# Mutating a nanobody against the phosphocarrier protein HPr

The target is PtsH (HPr), the phosphotransferase system's phosphocarrier protein, from Desulfobacterales.

Target sequence: MNQERNESMQEVTLIIKNELGLHARCAAMVAKTASKAKGAVFLSASGNTADATDILDMLMLAPHAAQGMEISIAVQEASDAEILEELAALVEDGFGEY

Starting nanobody, numbered sequentially along the chain: DVQLVESGGGLVQPGGSLRLSCAASGRTFSINAMGWFRQAPGKEREFIGAIKLGSGKPYYALSEKGRFTISRDNSKNTLYLQMNSLRPEDTAVYYCAADVRPESLLRGGADYWGQGTLVTVSS

All structures and binding effects here are computed predictions, not laboratory measurements.

## The loops facing target Glu11, Phe42 and Asp51

In the starting nanobody, our first incumbent, CDR3 residues Arg101 and Arg107 both form salt bridges with target Glu11. What is the impact of R101K and R107P on binding strength?

Prediction: Binding strength decreases. No reliable pose emerges. Lysine retains a positive charge, but proline removes one and constrains the backbone, which may distort the loop.

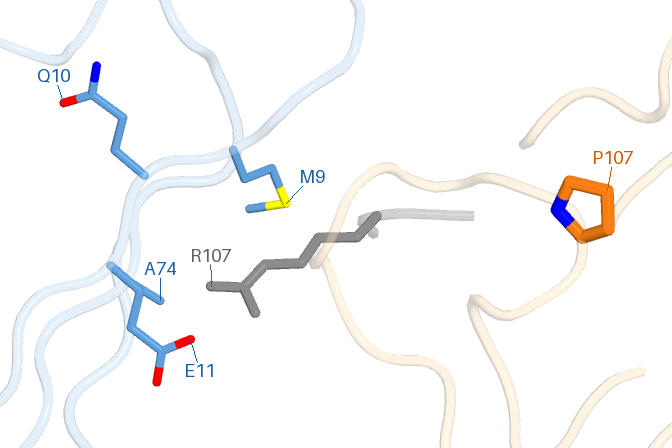
R107P overlaid on the incumbent's pose near target Gln10 and Glu11, with the old side chain gray, the new one orange and target residues blue. In every panel, a dashed line is a polar contact in that particular model; only those that persist from model to model count as bonds in the text.

In CDR2, binder Lys57 pairs with target Asp51, while binder Tyr59 hydrogen-bonds to that aspartate and rests against it and target Ala40 and Phe42. What happens to affinity with K57Q and Y59D?

Prediction: Affinity falls. The binder cannot be placed with confidence. Losing a positive charge and an aromatic ring while adding an acid beside target Asp51 is probably a poor trade.

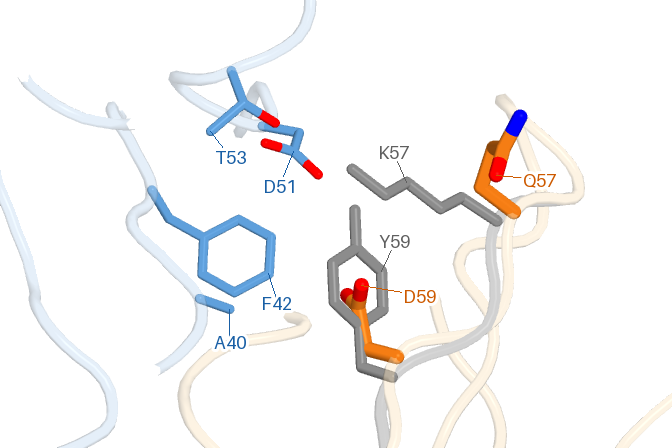
K57Q and Y59D overlaid on the incumbent's pose, with target Ala40, Phe42, Asp51 and Thr53.

Binder Leu106 lies against target Phe42 and Gln76, and binder Arg107 pairs with target Glu11. Are L106I and R107Y together enhancing, neutral or detrimental for affinity?

Prediction: Detrimental. The new contacts are uncertain. Isoleucine preserves hydrophobic character, though with a different shape, and tyrosine cannot replace a salt bridge.

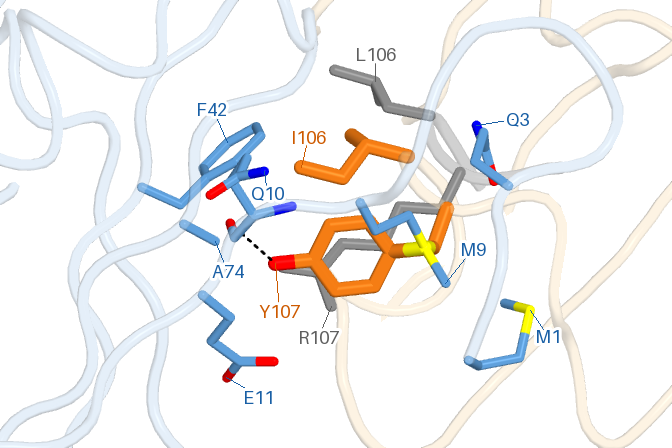
L106I and R107Y near target Gln10, Glu11, Phe42 and Ala74.

Binder Glu103 touches target Phe42 and hydrogen-bonds to target Ser44. E103R replaces it, while R107S removes a partner of target Glu11. Keep or toss, binding-wise?

Prediction: Toss; binding worsens. There is no dependable pose, but an arginine elsewhere in CDR3 apparently cannot make up for the two original side chains.

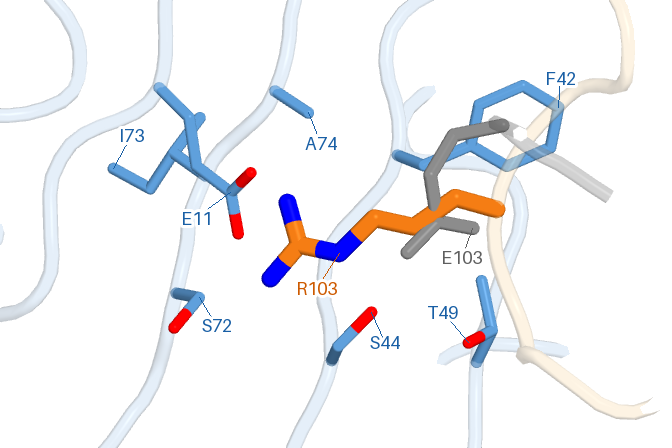
E103R overlaid on the incumbent's pose, near target Glu11, Phe42, Ser44 and Thr49.

E103D shortens the binder side chain that reaches target Ser44, and R107E reverses a charge paired with target Glu11. Would I regret ordering this design?

Prediction: Probably; binding gets worse. Its placement is unresolved. The new glutamate may repel target Glu11, and the aspartate may fall short of the serine.

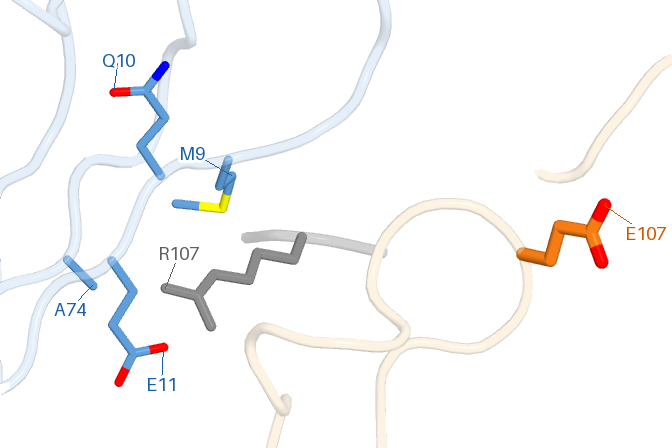
R107E overlaid on the incumbent's pose, beside target Met9, Gln10, Glu11 and Ala74.

## Around target Phe42 and Thr49

Binder Lys52 forms a salt bridge with target Asp57 and a hydrogen bond to the backbone of target Thr49. Binder Leu106 contacts target Phe42 and Gln76. Would K52N with L106I hurt how the nanobody sticks?

Prediction: No, likely no real effect, so the incumbent stays. Binder Asn52 has no lasting contact, while Ile106 keeps leucine's partners. The pose shifts: binder Arg101 loses target Glu11, and binder Glu103 replaces Pro102 against target Thr49. The lysine's bonds seem dispensable in this arrangement.

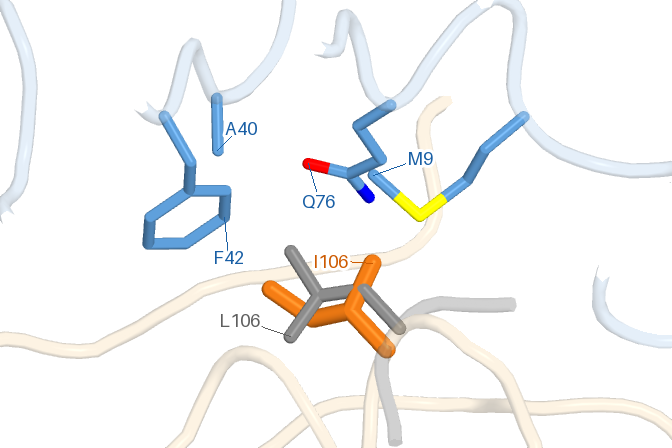
L106I with target Met9, Ala40, Phe42 and Gln76.

L106F enlarges the binder side chain on target Phe42 and Gln76, and G109D replaces a CDR3 glycine with no consistent target contact. What is their impact on binding strength?

Prediction: Binding strength increases, and both mutations enter the incumbent. Binder Phe106 keeps the old contacts and adds target Val75, while binder Asp109 finds no steady partner. Binder Lys52 now meets target Phe42 as binder Glu103 eases off it, and binder Tyr59 loses its hydrogen bond to target Asp51. The aromatic ring plausibly covers this surface better, though neither mutation is tested alone.

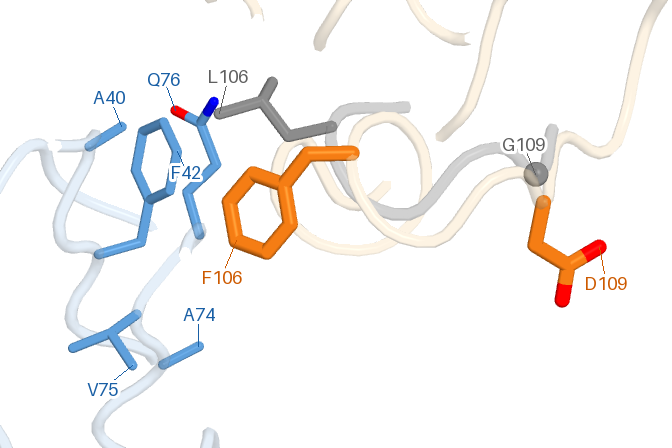
L106F and G109D with target Phe42, Ala74, Val75 and Gln76.

Binder Lys52 now lies against target Phe42 and Ala50, still bonded to target Thr49 and Asp57. Binder Lys57 only grazes target Asp51 and Thr53. What happens to affinity when K52R and K57Y are introduced?

Prediction: Affinity falls sharply. No convincing complex forms. Arginine may be too bulky at position 52, and tyrosine removes a positive charge near an acidic surface.

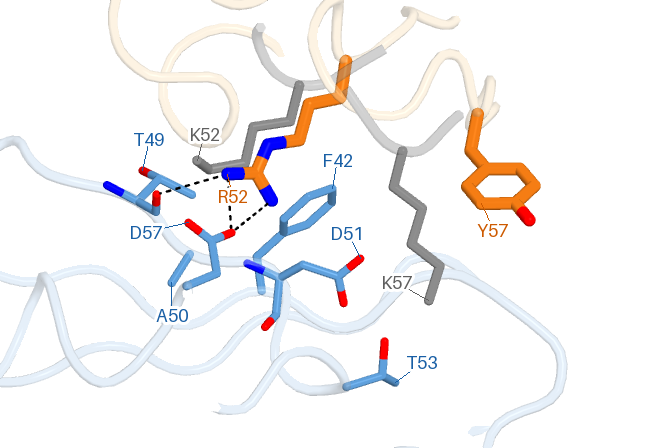
K52R and K57Y among target Phe42, Thr49, Asp51 and Asp57.

Binder Phe106 covers target Phe42, Val75 and Gln76. Binder Arg107 pairs with target Glu11 and hydrogen-bonds to the target backbone at Gln10 and Val75. Is F106L with R107S enhancing, neutral or detrimental?

Prediction: Strongly detrimental. The pose is too uncertain to interpret. Both side chains shrink, probably sacrificing packing and polar bonds together.

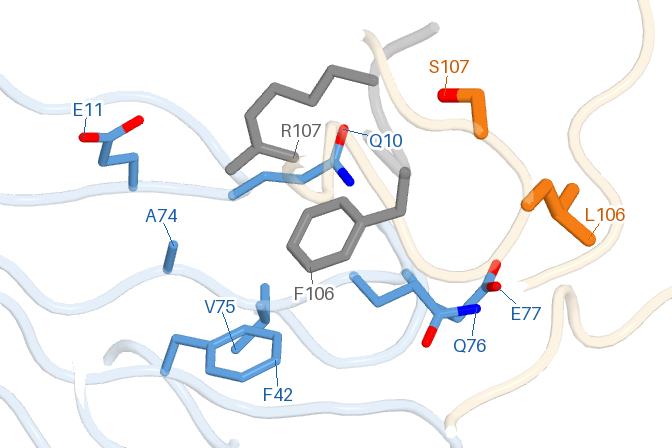
F106L and R107S overlaid on the incumbent's pose, with target Gln10, Glu11, Phe42 and Val75.

K52L removes the binder amine that bonds to target Thr49 and Asp57, and P102N replaces a proline nestled against target Phe42 and Thr49. Keep or toss?

Prediction: Toss; binding worsens greatly. The binder has no clear placement. Since an earlier design tolerates asparagine at 52, lost charge alone is an incomplete explanation. Leucine may fit poorly, or CDR3 may miss proline's rigidity and packing.

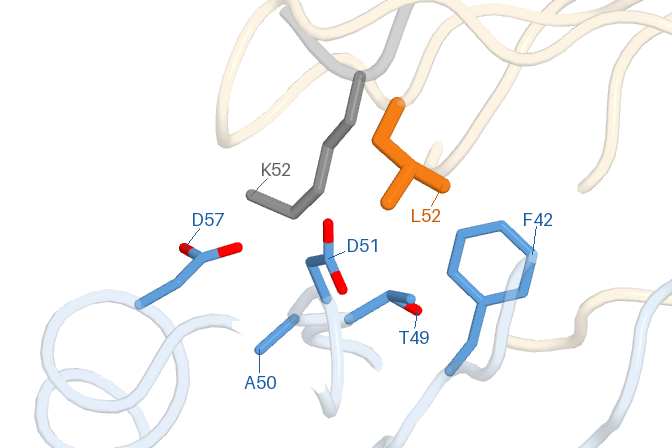
K52L beside target Phe42, Thr49, Ala50 and Asp57.

## The target's Asp51 to Asp57 stretch and the strands under CDR3

In CDR2, binder Ser55 only brushes target Asp54 and Asp57, and binder Lys57 has marginal contact with target Asp51 and Thr53. Would I regret ordering S55R with K57R?

Prediction: No, binding improves greatly, and both mutations join the incumbent. Binder Arg55 forms a salt bridge with target Asp54 and lies along target Leu56 and Asp57. Binder Arg57 makes a salt bridge with target Asp51 and a hydrogen bond to target Thr53. Arginine's reach and broad, positive tip likely suit this acidic stretch, although each mutation's share is unknown.

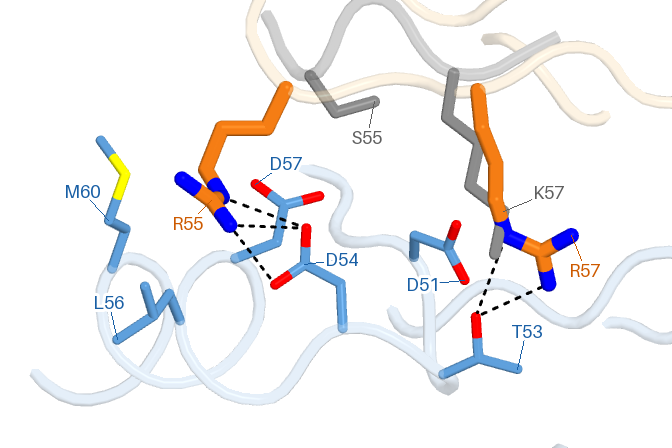
S55R and K57R with target Asp51, Thr53, Asp54, Leu56 and Asp57.

R57L replaces the binder arginine bonded to target Asp51 and Thr53, while F106Y adds a hydroxyl to the ring on target Phe42, Val75 and Gln76. Would they hurt how the nanobody sticks?

Prediction: Yes, they are expected to hurt badly. No trustworthy pose is available. Leucine cannot make arginine's polar bonds, and the hydroxyl may be costly to bury.

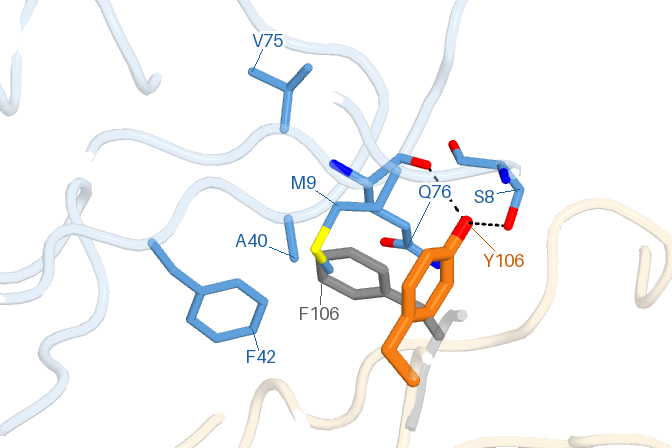
F106Y near target Ala40, Phe42, Val75 and Gln76.

Binder Glu103 now just skims target Phe42, Ser44, Thr49 and Ala74, and binder Arg107 holds the target backbone at Gln10 and Val75. What is the impact of E103Y and R107Q on binding strength?

Prediction: Binding strength decreases steeply. Binder Tyr103 hydrogen-bonds to target Glu11 and packs against it and target Phe42 and Ala74, but binder Gln107 makes no persistent contact. The lost backbone bonds may outweigh anything tyrosine adds.

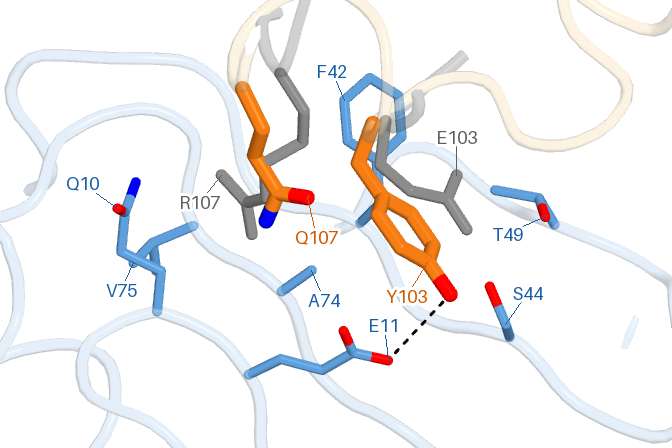
E103Y and R107Q with target Gln10, Glu11, Phe42, Ala74 and Val75.

Binder Arg55 pairs with target Asp54 and leans on target Leu56 and Asp57, whereas binder Arg101 now scarcely reaches target Glu11. What happens to affinity with R55E and R101K?

Prediction: Affinity falls a long way. The complex cannot be modelled reliably. Repulsion between glutamate and the target's aspartates is plausible, though the lysine may also contribute.

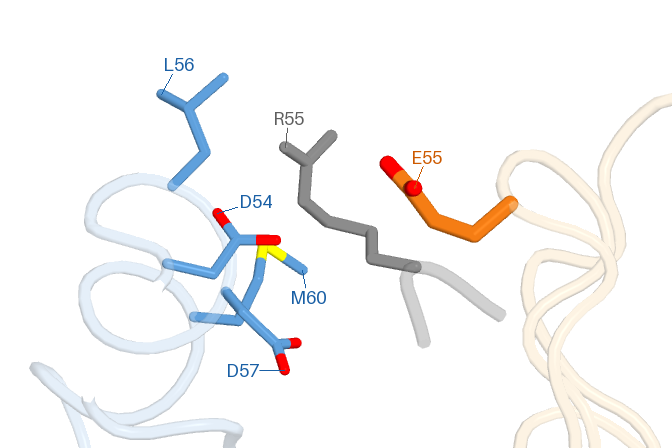
R55E beside target Asp54, Leu56, Asp57 and Met60.

Binder Arg57 bonds to target Asp51 and Thr53, and binder Arg107 to the target backbone at Gln10 and Val75. Is R57S with R107S enhancing, neutral or detrimental?

Prediction: Highly detrimental. The binding geometry is unclear. Serine is uncharged and probably too short to take over either role, weakening both loops' hold at once.

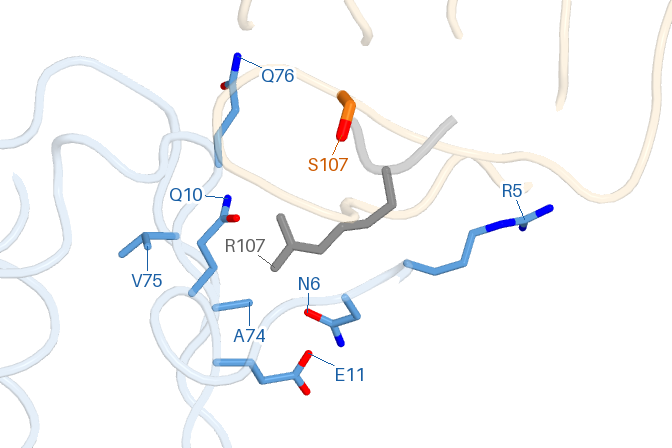
R107S overlaid on the incumbent's pose, near target Gln10, Glu11, Val75 and Gln76.

R55I replaces the binder arginine on target Asp54, Leu56 and Asp57, and P102Y replaces the proline against target Phe42 and Thr49. Keep or toss, binding-wise?

Prediction: Toss; binding gets much worse. Binder Ile55 hardly reaches target Asp54, and binder Tyr102 keeps only target Phe42. In the shifted pose, binder Arg57 loses its bonds to target Asp51 and Thr53. Binder Lys52 trades target Phe42 for the Thr49 backbone, and binder Tyr59 regains its packing and hydrogen bond with target Asp51. These gains apparently cannot offset the lost salt bridges.

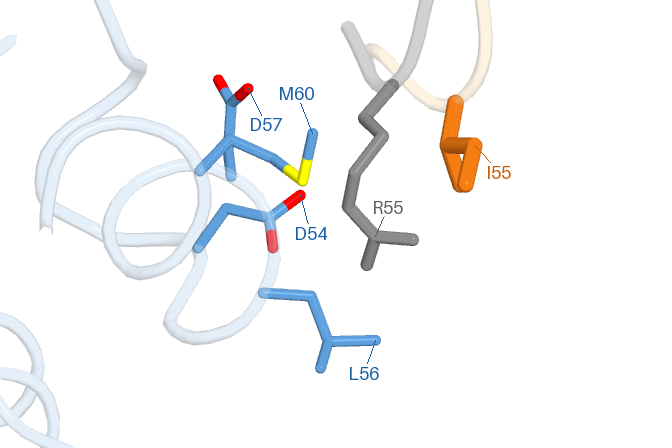
R55I with target Asp54, Leu56, Asp57 and Met60.

## The whole interface

The best design carries S55R, K57R, L106F and G109D. It is predicted to bind far better than the start, with moderate confidence in the modelled interface.

Final sequence: DVQLVESGGGLVQPGGSLRLSCAASGRTFSINAMGWFRQAPGKEREFIGAIKLGRGRPYYALSEKGRFTISRDNSKNTLYLQMNSLRPEDTAVYYCAADVRPESLFRGDADYWGQGTLVTVSS

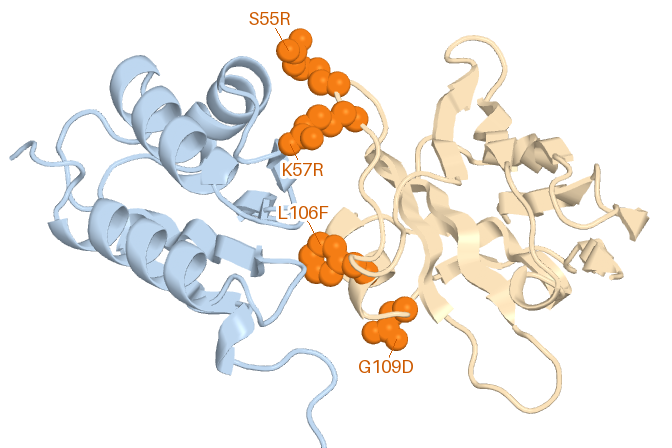
The final complex, with the target pale blue, the binder pale orange and the side chains from S55R, K57R, L106F and G109D as orange spheres.

Because mutations come in pairs, preferences at single positions are inferences. The predictions favor long, positive CDR2 side chains facing the target's aspartates: binder Arg55 for target Asp54, and binder Arg57 for target Asp51. Binder Lys52 pairs with target Asp57, though one design tolerates asparagine there.

They also favor surrounding target Phe42 with the rings of binder Tyr59, Pro102 and Phe106, and keeping binder Arg107 to reach the target backbone at Gln10 and Val75. The binder's framework adds contacts that no mutation tests: the Tyr60 backbone bonds to target Gln76, and Leu62 rests on target Lys38 and Glu77.

The predictions argue against placing acids beside the target's acidic residues, putting uncharged side chains at binder positions 55 and 57, and replacing binder Pro102 or Arg107. Every design that gives up either of those two residues is predicted to bind worse.